# Mutating a minibinder against a UPF0033 domain-containing protein

The target is a UPF0033 domain-containing protein.

Target sequence: MSDFKVAPDGLEVAAVLDAKGLSCPMPLLRTKKEIGKLKSGEILQVDGTDPGSRNDIPGWCERAGHEYLGEKEESGYISFFIKKG

Starting binder: SDYAKKILKVIIALVKEAIKKSKNDKLKRIILDIIDFAEEVLSDMDSGGDDDDDYEELLQDIIETLIRFYPQLLQ

Every structure described here, and every gain, loss or lack of change, is computed rather than measured.

## Trial 1: p.Ile30Thr + p.Asp33Thr + p.Glu40Leu + p.Asp44Asn

Problem: The starting binder is the first parent, meaning the best design so far. How do these helix 2 mutations affect it?

Solution: Predicted affinity decreases sharply, and the parent stays. In the parent, Glu40 forms salt bridges with target Arg30 and Lys33, and Asp44 pairs with the same lysine. Binder Asp33 rests against target Met26, while binder Ile30 grazes target Cys24 and Pro25. The variant cannot be placed reliably on the target. Removing acids opposite a basic patch is a plausible cause, but no mutation is isolated.

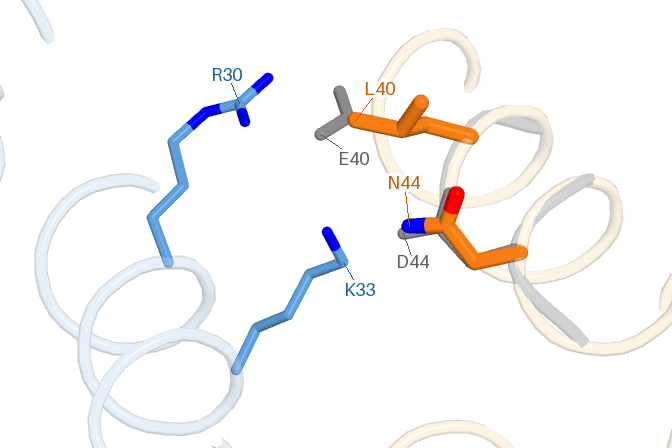
Binder p.Glu40Leu + p.Asp44Asn, overlaid on the parent's pose near target Arg30 and Lys33, with old side chains gray, new ones orange and target residues blue. In every panel, a dashed line is a polar contact in that particular model; the text counts only contacts that most of the models share.

## Trial 2: p.Phe37Tyr + p.Glu40Gln + p.Asp54Tyr + p.Leu58Gln

Problem: What follows from placing tyrosines and glutamines in helices 2 and 3?

Solution: The variant scores far below the parent and is dropped. The parent's Phe37 nestles among target Met26, Leu29, Arg30 and Lys33, its Leu58 lies against target Lys33, and its Asp54 skims target Gly36. The mutations add polarity to two hydrophobic contacts and neutralize binder Glu40. Any of this could hurt, but no trustworthy complex emerges to show how.

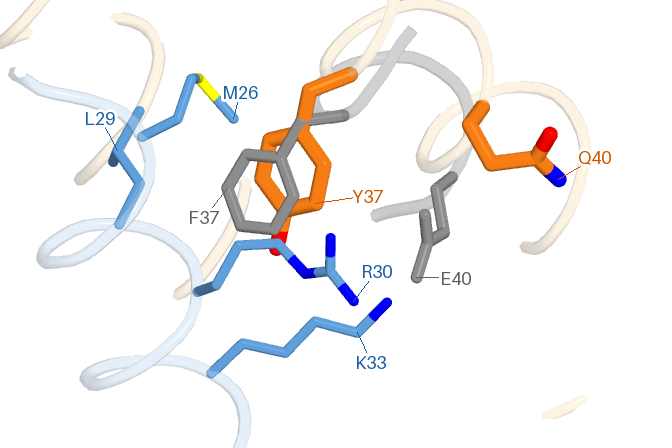
Binder p.Phe37Tyr + p.Glu40Gln with target Met26, Leu29, Arg30 and Lys33.

## Trial 3: p.Lys9Arg

Problem: Does exchanging basic residues in helix 1 matter?

Solution: Predicted affinity is essentially unchanged, so the parent remains. Both side chains are positive, and neither makes lasting contact with the target.

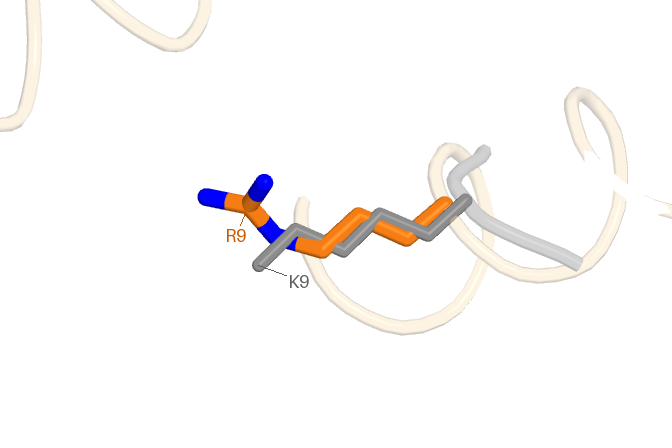
Binder p.Lys9Arg, with no target residue near enough to draw.

## Trial 4: p.Glu40Asp

Problem: What does shortening this helix 2 acid do?

Solution: It is predicted to diminish binding and is not kept. Binder Glu40 bridges to target Arg30 and Lys33, whereas aspartate, one methylene shorter, holds no consistent contact. Since the charge is the same, reach appears to matter.

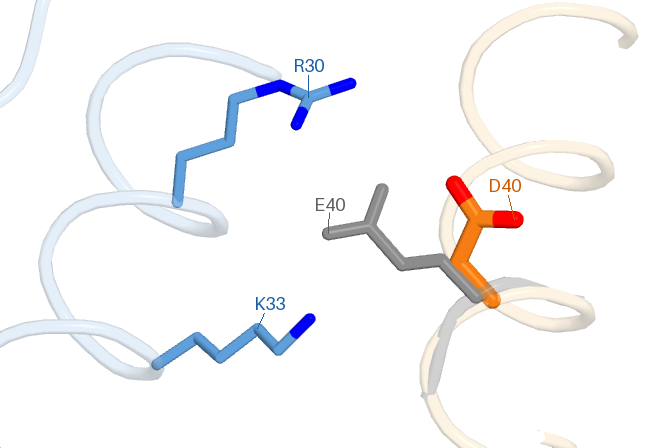
Binder p.Glu40Asp with target Arg30 and Lys33.

## Trial 5: p.Asp33Thr + p.Glu40Gln + p.Asp54Lys + p.Leu58Tyr

Problem: How does a less acidic binder with a ring at position 58 fare?

Solution: The combination is computed to be strongly unfavorable, and the parent stands. The replaced residues meet target Met26, Arg30, Lys33 and, faintly, Gly36; the new contacts are unknown because the variant's placement is uncertain. Glutamine cannot form binder Glu40's salt bridges, an added lysine may repel this basic surface, and tyrosine may crowd target Lys33.

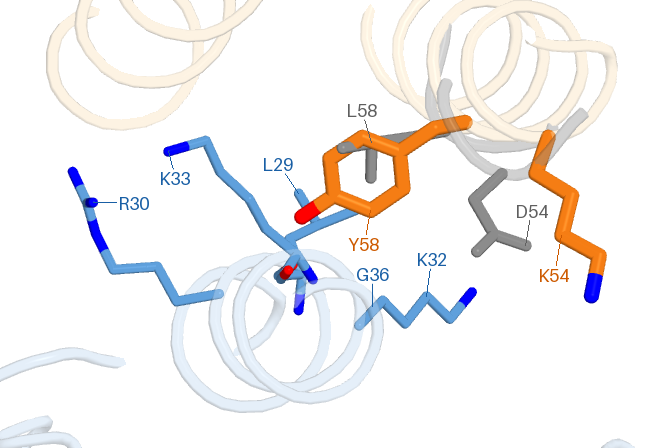
Binder p.Leu58Tyr + p.Asp54Lys, overlaid on the parent's pose near target Leu29, Arg30, Lys32, Lys33 and Gly36.

## Trial 6: p.Ile30Thr

Problem: What is the effect of a smaller, more polar residue here in helix 2?

Solution: The variant scores level with the parent, which is retained. Threonine brushes target Cys24 and Pro25 as lightly as isoleucine does, so there is probably little packing to lose.

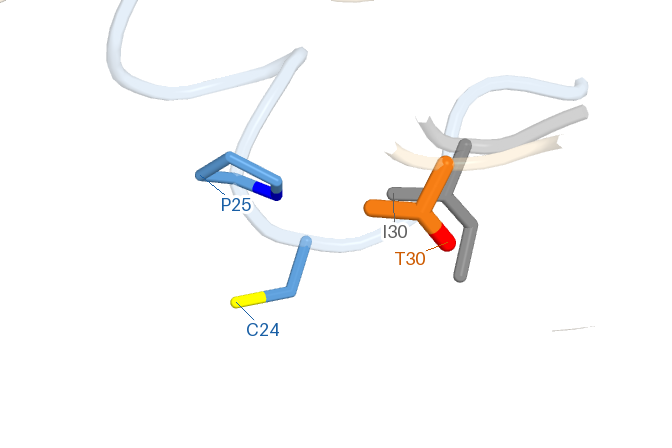
Binder p.Ile30Thr with target Cys24 and Pro25.

## Trial 7: p.Leu32Phe + p.Asp54Glu + p.Glu57Gln + p.Phe69Tyr

Problem: How do these fairly conservative mutations in helices 2 and 3 play out?

Solution: Together they are predicted to boost binding, and the variant becomes the parent. Where binder Asp54 only skims target Gly36, the longer Glu54 settles against it and forms a salt bridge with target Lys84. Binder Tyr69 gains a light touch on target Cys24 and Pro25, while binder positions 32 and 57 stay out of steady contact. The new bridge is an attractive explanation, though it is not tested alone.

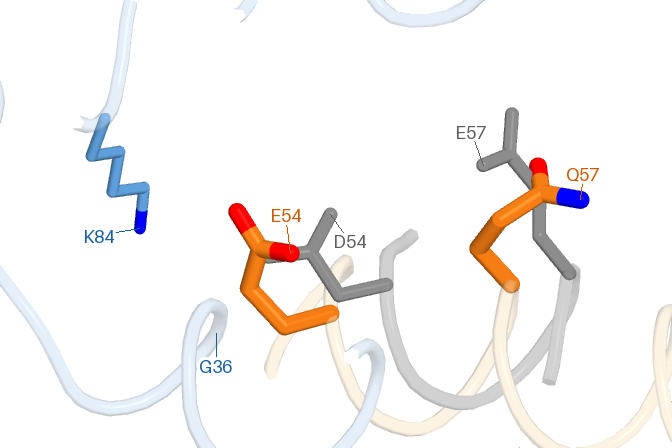
Binder p.Asp54Glu + p.Glu57Gln with target Gly36 and Lys84.

## Trial 8: p.Ile30Phe + p.Glu40Ser + p.Glu54Met + p.Thr65Ser

Problem: What happens when position 30 grows, position 65 shrinks and two glutamates are replaced?

Solution: Predicted affinity decreases steeply, so the set is discarded. Binder Phe30 sits more fully against target Cys24 and Pro25, but binder Ser65 loosens the contact with that proline. Binder Ser40 offers only a hydrogen bond to target Lys33, and binder Met54 loses the bridge to target Lys84. Neighboring contacts with target Pro25, Met26 and Leu29 also shift. The lost salt bridges may outweigh any added packing.

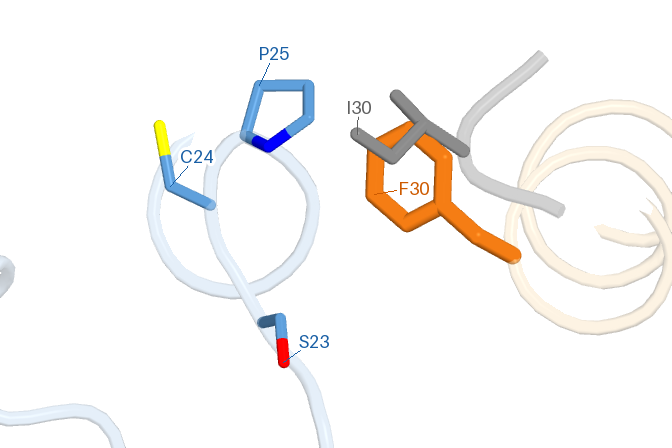
Binder p.Ile30Phe with target Ser23, Cys24 and Pro25.

## Trial 9: p.Phe37Tyr

Problem: What does adding one hydroxyl to this helix 2 ring do?

Solution: It is computed to be highly unfavorable, and binder Phe37 stays. Both rings contact target Met26, Leu29, Arg30 and Lys33, so the contacts do not explain the loss. Perhaps the hydroxyl is crowded, or buried without a hydrogen-bond partner. This mutation could also account for much of the loss in trial 2.

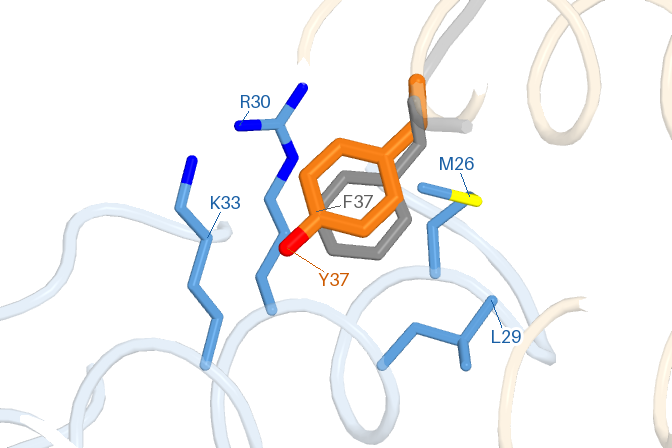
Binder p.Phe37Tyr with target Met26, Leu29, Arg30 and Lys33.

## Trial 10: p.Ile30Thr

Problem: How does the mutation from trial 6 fare in the current parent?

Solution: This time it scores above the parent and is carried forward. Old and new side chains again just graze target Cys24 and Pro25, leaving the gain unexplained. Binder Tyr69 now approaches the same target loop, so the changed surroundings may play a part.

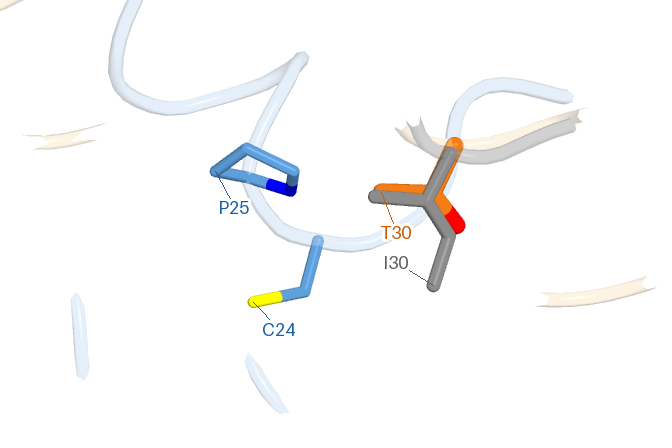
Binder p.Ile30Thr beside target Cys24 and Pro25.

## Trial 11: p.Ile19Ala + p.Asp33Asn + p.Tyr55Trp

Problem: What comes of one mutation each in helices 1, 2 and 3?

Solution: Predicted affinity increases, and all three enter the parent. Binder Trp55 lies against target Lys33, which Tyr55 hardly reaches, and binder Leu58 gains contact with target Lys32. Binder Asn33 keeps the contact with target Met26, and binder position 19 remains off the interface. The broader ring may cover the lysine's hydrocarbon stem better, but the credit belongs to the set.

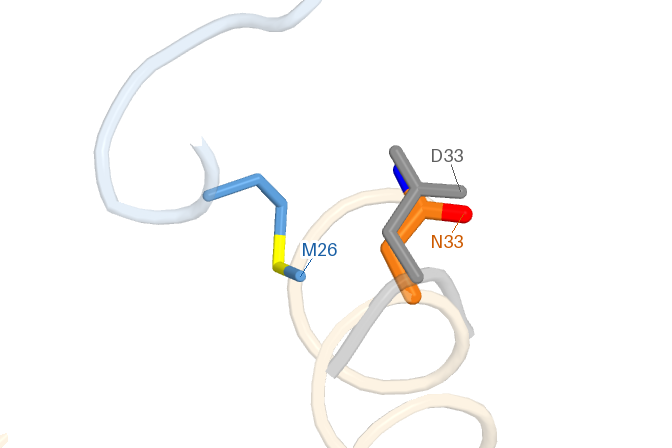
Binder p.Asp33Asn with target Met26.

## Trial 12: p.Asn33Asp + p.Asp50Tyr + p.Glu56Asp

Problem: What if aspartate returns to position 33, alongside a loop tyrosine and a shorter helix 3 acid?

Solution: The computed effect is neutral, and the parent is kept. Binder Asp33 still meets target Met26, and binder position 56 has no stable contact either way. Binder Tyr50 picks up target Lys37, while binder Glu54 loses its packing with target Gly36. These changes may cancel, or each may matter little.

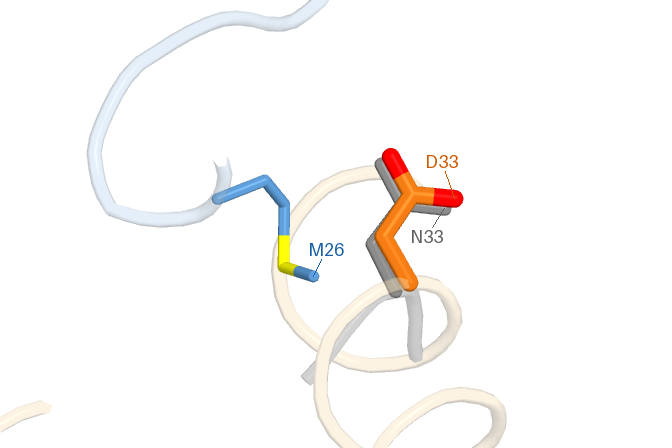
Binder p.Asn33Asp with target Met26.

## Trial 13: p.Phe37Leu + p.Asp44Glu + p.Asp61Ser + p.Ile62Arg

Problem: How do these changes of size and charge in helices 2 and 3 compare with the parent?

Solution: They are predicted to diminish binding greatly and are set aside. No dependable bound arrangement is found. Leucine removes the binder's Phe37 ring, serine cannot keep its Asp61 salt bridge to target Lys32, and glutamate lengthens a partner of target Lys33. Arginine adds positive charge where binder Ile62 brushes target Leu29. Lost packing and charge repulsion may both contribute.

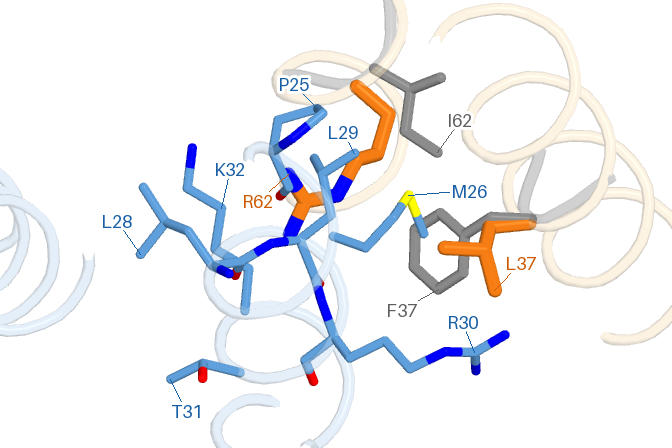
Binder p.Phe37Leu + p.Ile62Arg, overlaid on the parent's pose near target residues including Met26, Leu29, Arg30 and Lys32.

## Trial 14: p.Phe37Tyr + p.Glu40Tyr + p.Glu54Leu

Problem: What do two tyrosines in helix 2 and a leucine in helix 3 bring?

Solution: The variant scores far below the parent and is not adopted. Its position on the target is unresolved. It repeats the mutation from trial 9 and removes the acids that bridge to target Arg30, Lys33 and Lys84 from binder positions 40 and 54, so several causes are plausible.

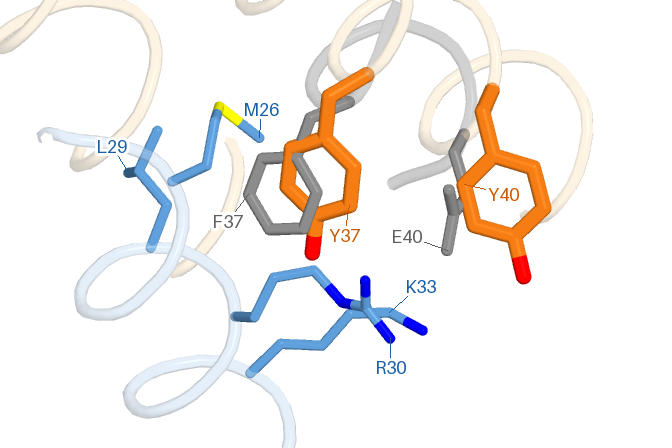
Binder p.Phe37Tyr + p.Glu40Tyr with target Met26, Leu29, Arg30 and Lys33.

## Trial 15: p.Asn33Asp + p.Leu42Ile + p.Asp50Tyr

Problem: What results when two mutations from trial 12 join an isoleucine in helix 2?

Solution: Predicted affinity holds about steady, and the parent remains. Binder Asp33 preserves the contact with target Met26, while binder positions 42 and 50 have no persistent partner before or after. Binder Leu58 loses contact with target Lys32, apparently at little cost.

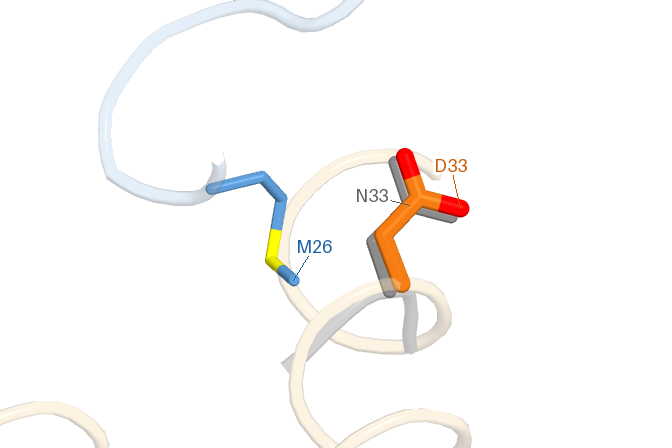
Binder p.Asn33Asp beside target Met26.

## Trial 16: p.Asn33Phe

Problem: How does an aromatic ring fare at this helix 2 position?

Solution: It is computed to be strongly unfavorable, so binder Asn33 stays. Phenylalanine still meets target Met26, but binder Ile34 loses its packing with target Leu29, as does binder Leu58 with target Lys32. Although aromatic rings often suit methionine, this one may be bulky enough to shift the binder.

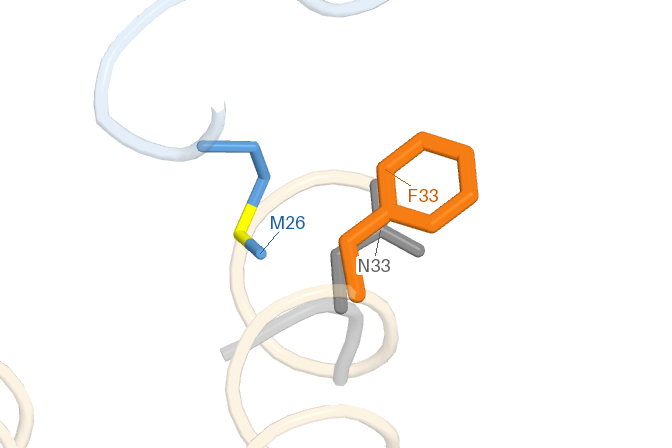
Binder p.Asn33Phe with target Met26.

## The resulting design

The best design comes from trial 11 and scores far above the start, with a confidently predicted interface. It carries p.Ile19Ala + p.Ile30Thr + p.Leu32Phe + p.Asp33Asn + p.Asp54Glu + p.Tyr55Trp + p.Glu57Gln + p.Phe69Tyr.

Final binder: SDYAKKILKVIIALVKEAAKKSKNDKLKRTIFNIIDFAEEVLSDMDSGGDDDDEWEQLLQDIIETLIRYYPQLLQ

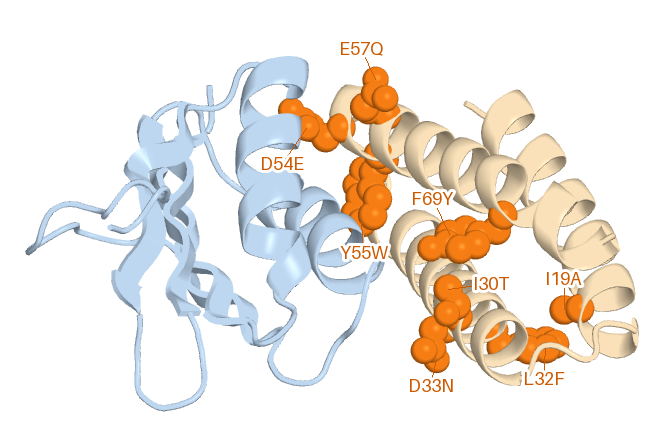
The final complex, with the target pale blue, the binder pale orange and side chains that differ from the start as orange spheres.

## What this target wants

The predictions favor a hydrophobic center flanked by acids. On the binder, Phe37 fits among target Met26, Leu29, Arg30 and Lys33. Binder Ile34, Thr65 and Tyr69 cover target Pro25, while hydrophobic binder Val41, Trp55 and Leu58 lie against target Lys33.

The acids appear to need reach as well as charge. Glutamate is preferred to aspartate at binder position 40, facing target Arg30 and Lys33. Binder Asp44, Asp61 and Glu54 pair with target Lys33, Lys32 and Lys84 respectively, though none is tested alone. Compact polar residues suit binder position 33 and, in the later background, position 30.

The predictions disfavor tyrosine at binder position 37, phenylalanine at 33, a shorter acid at 40, and combinations that strip away salt bridges to this basic surface.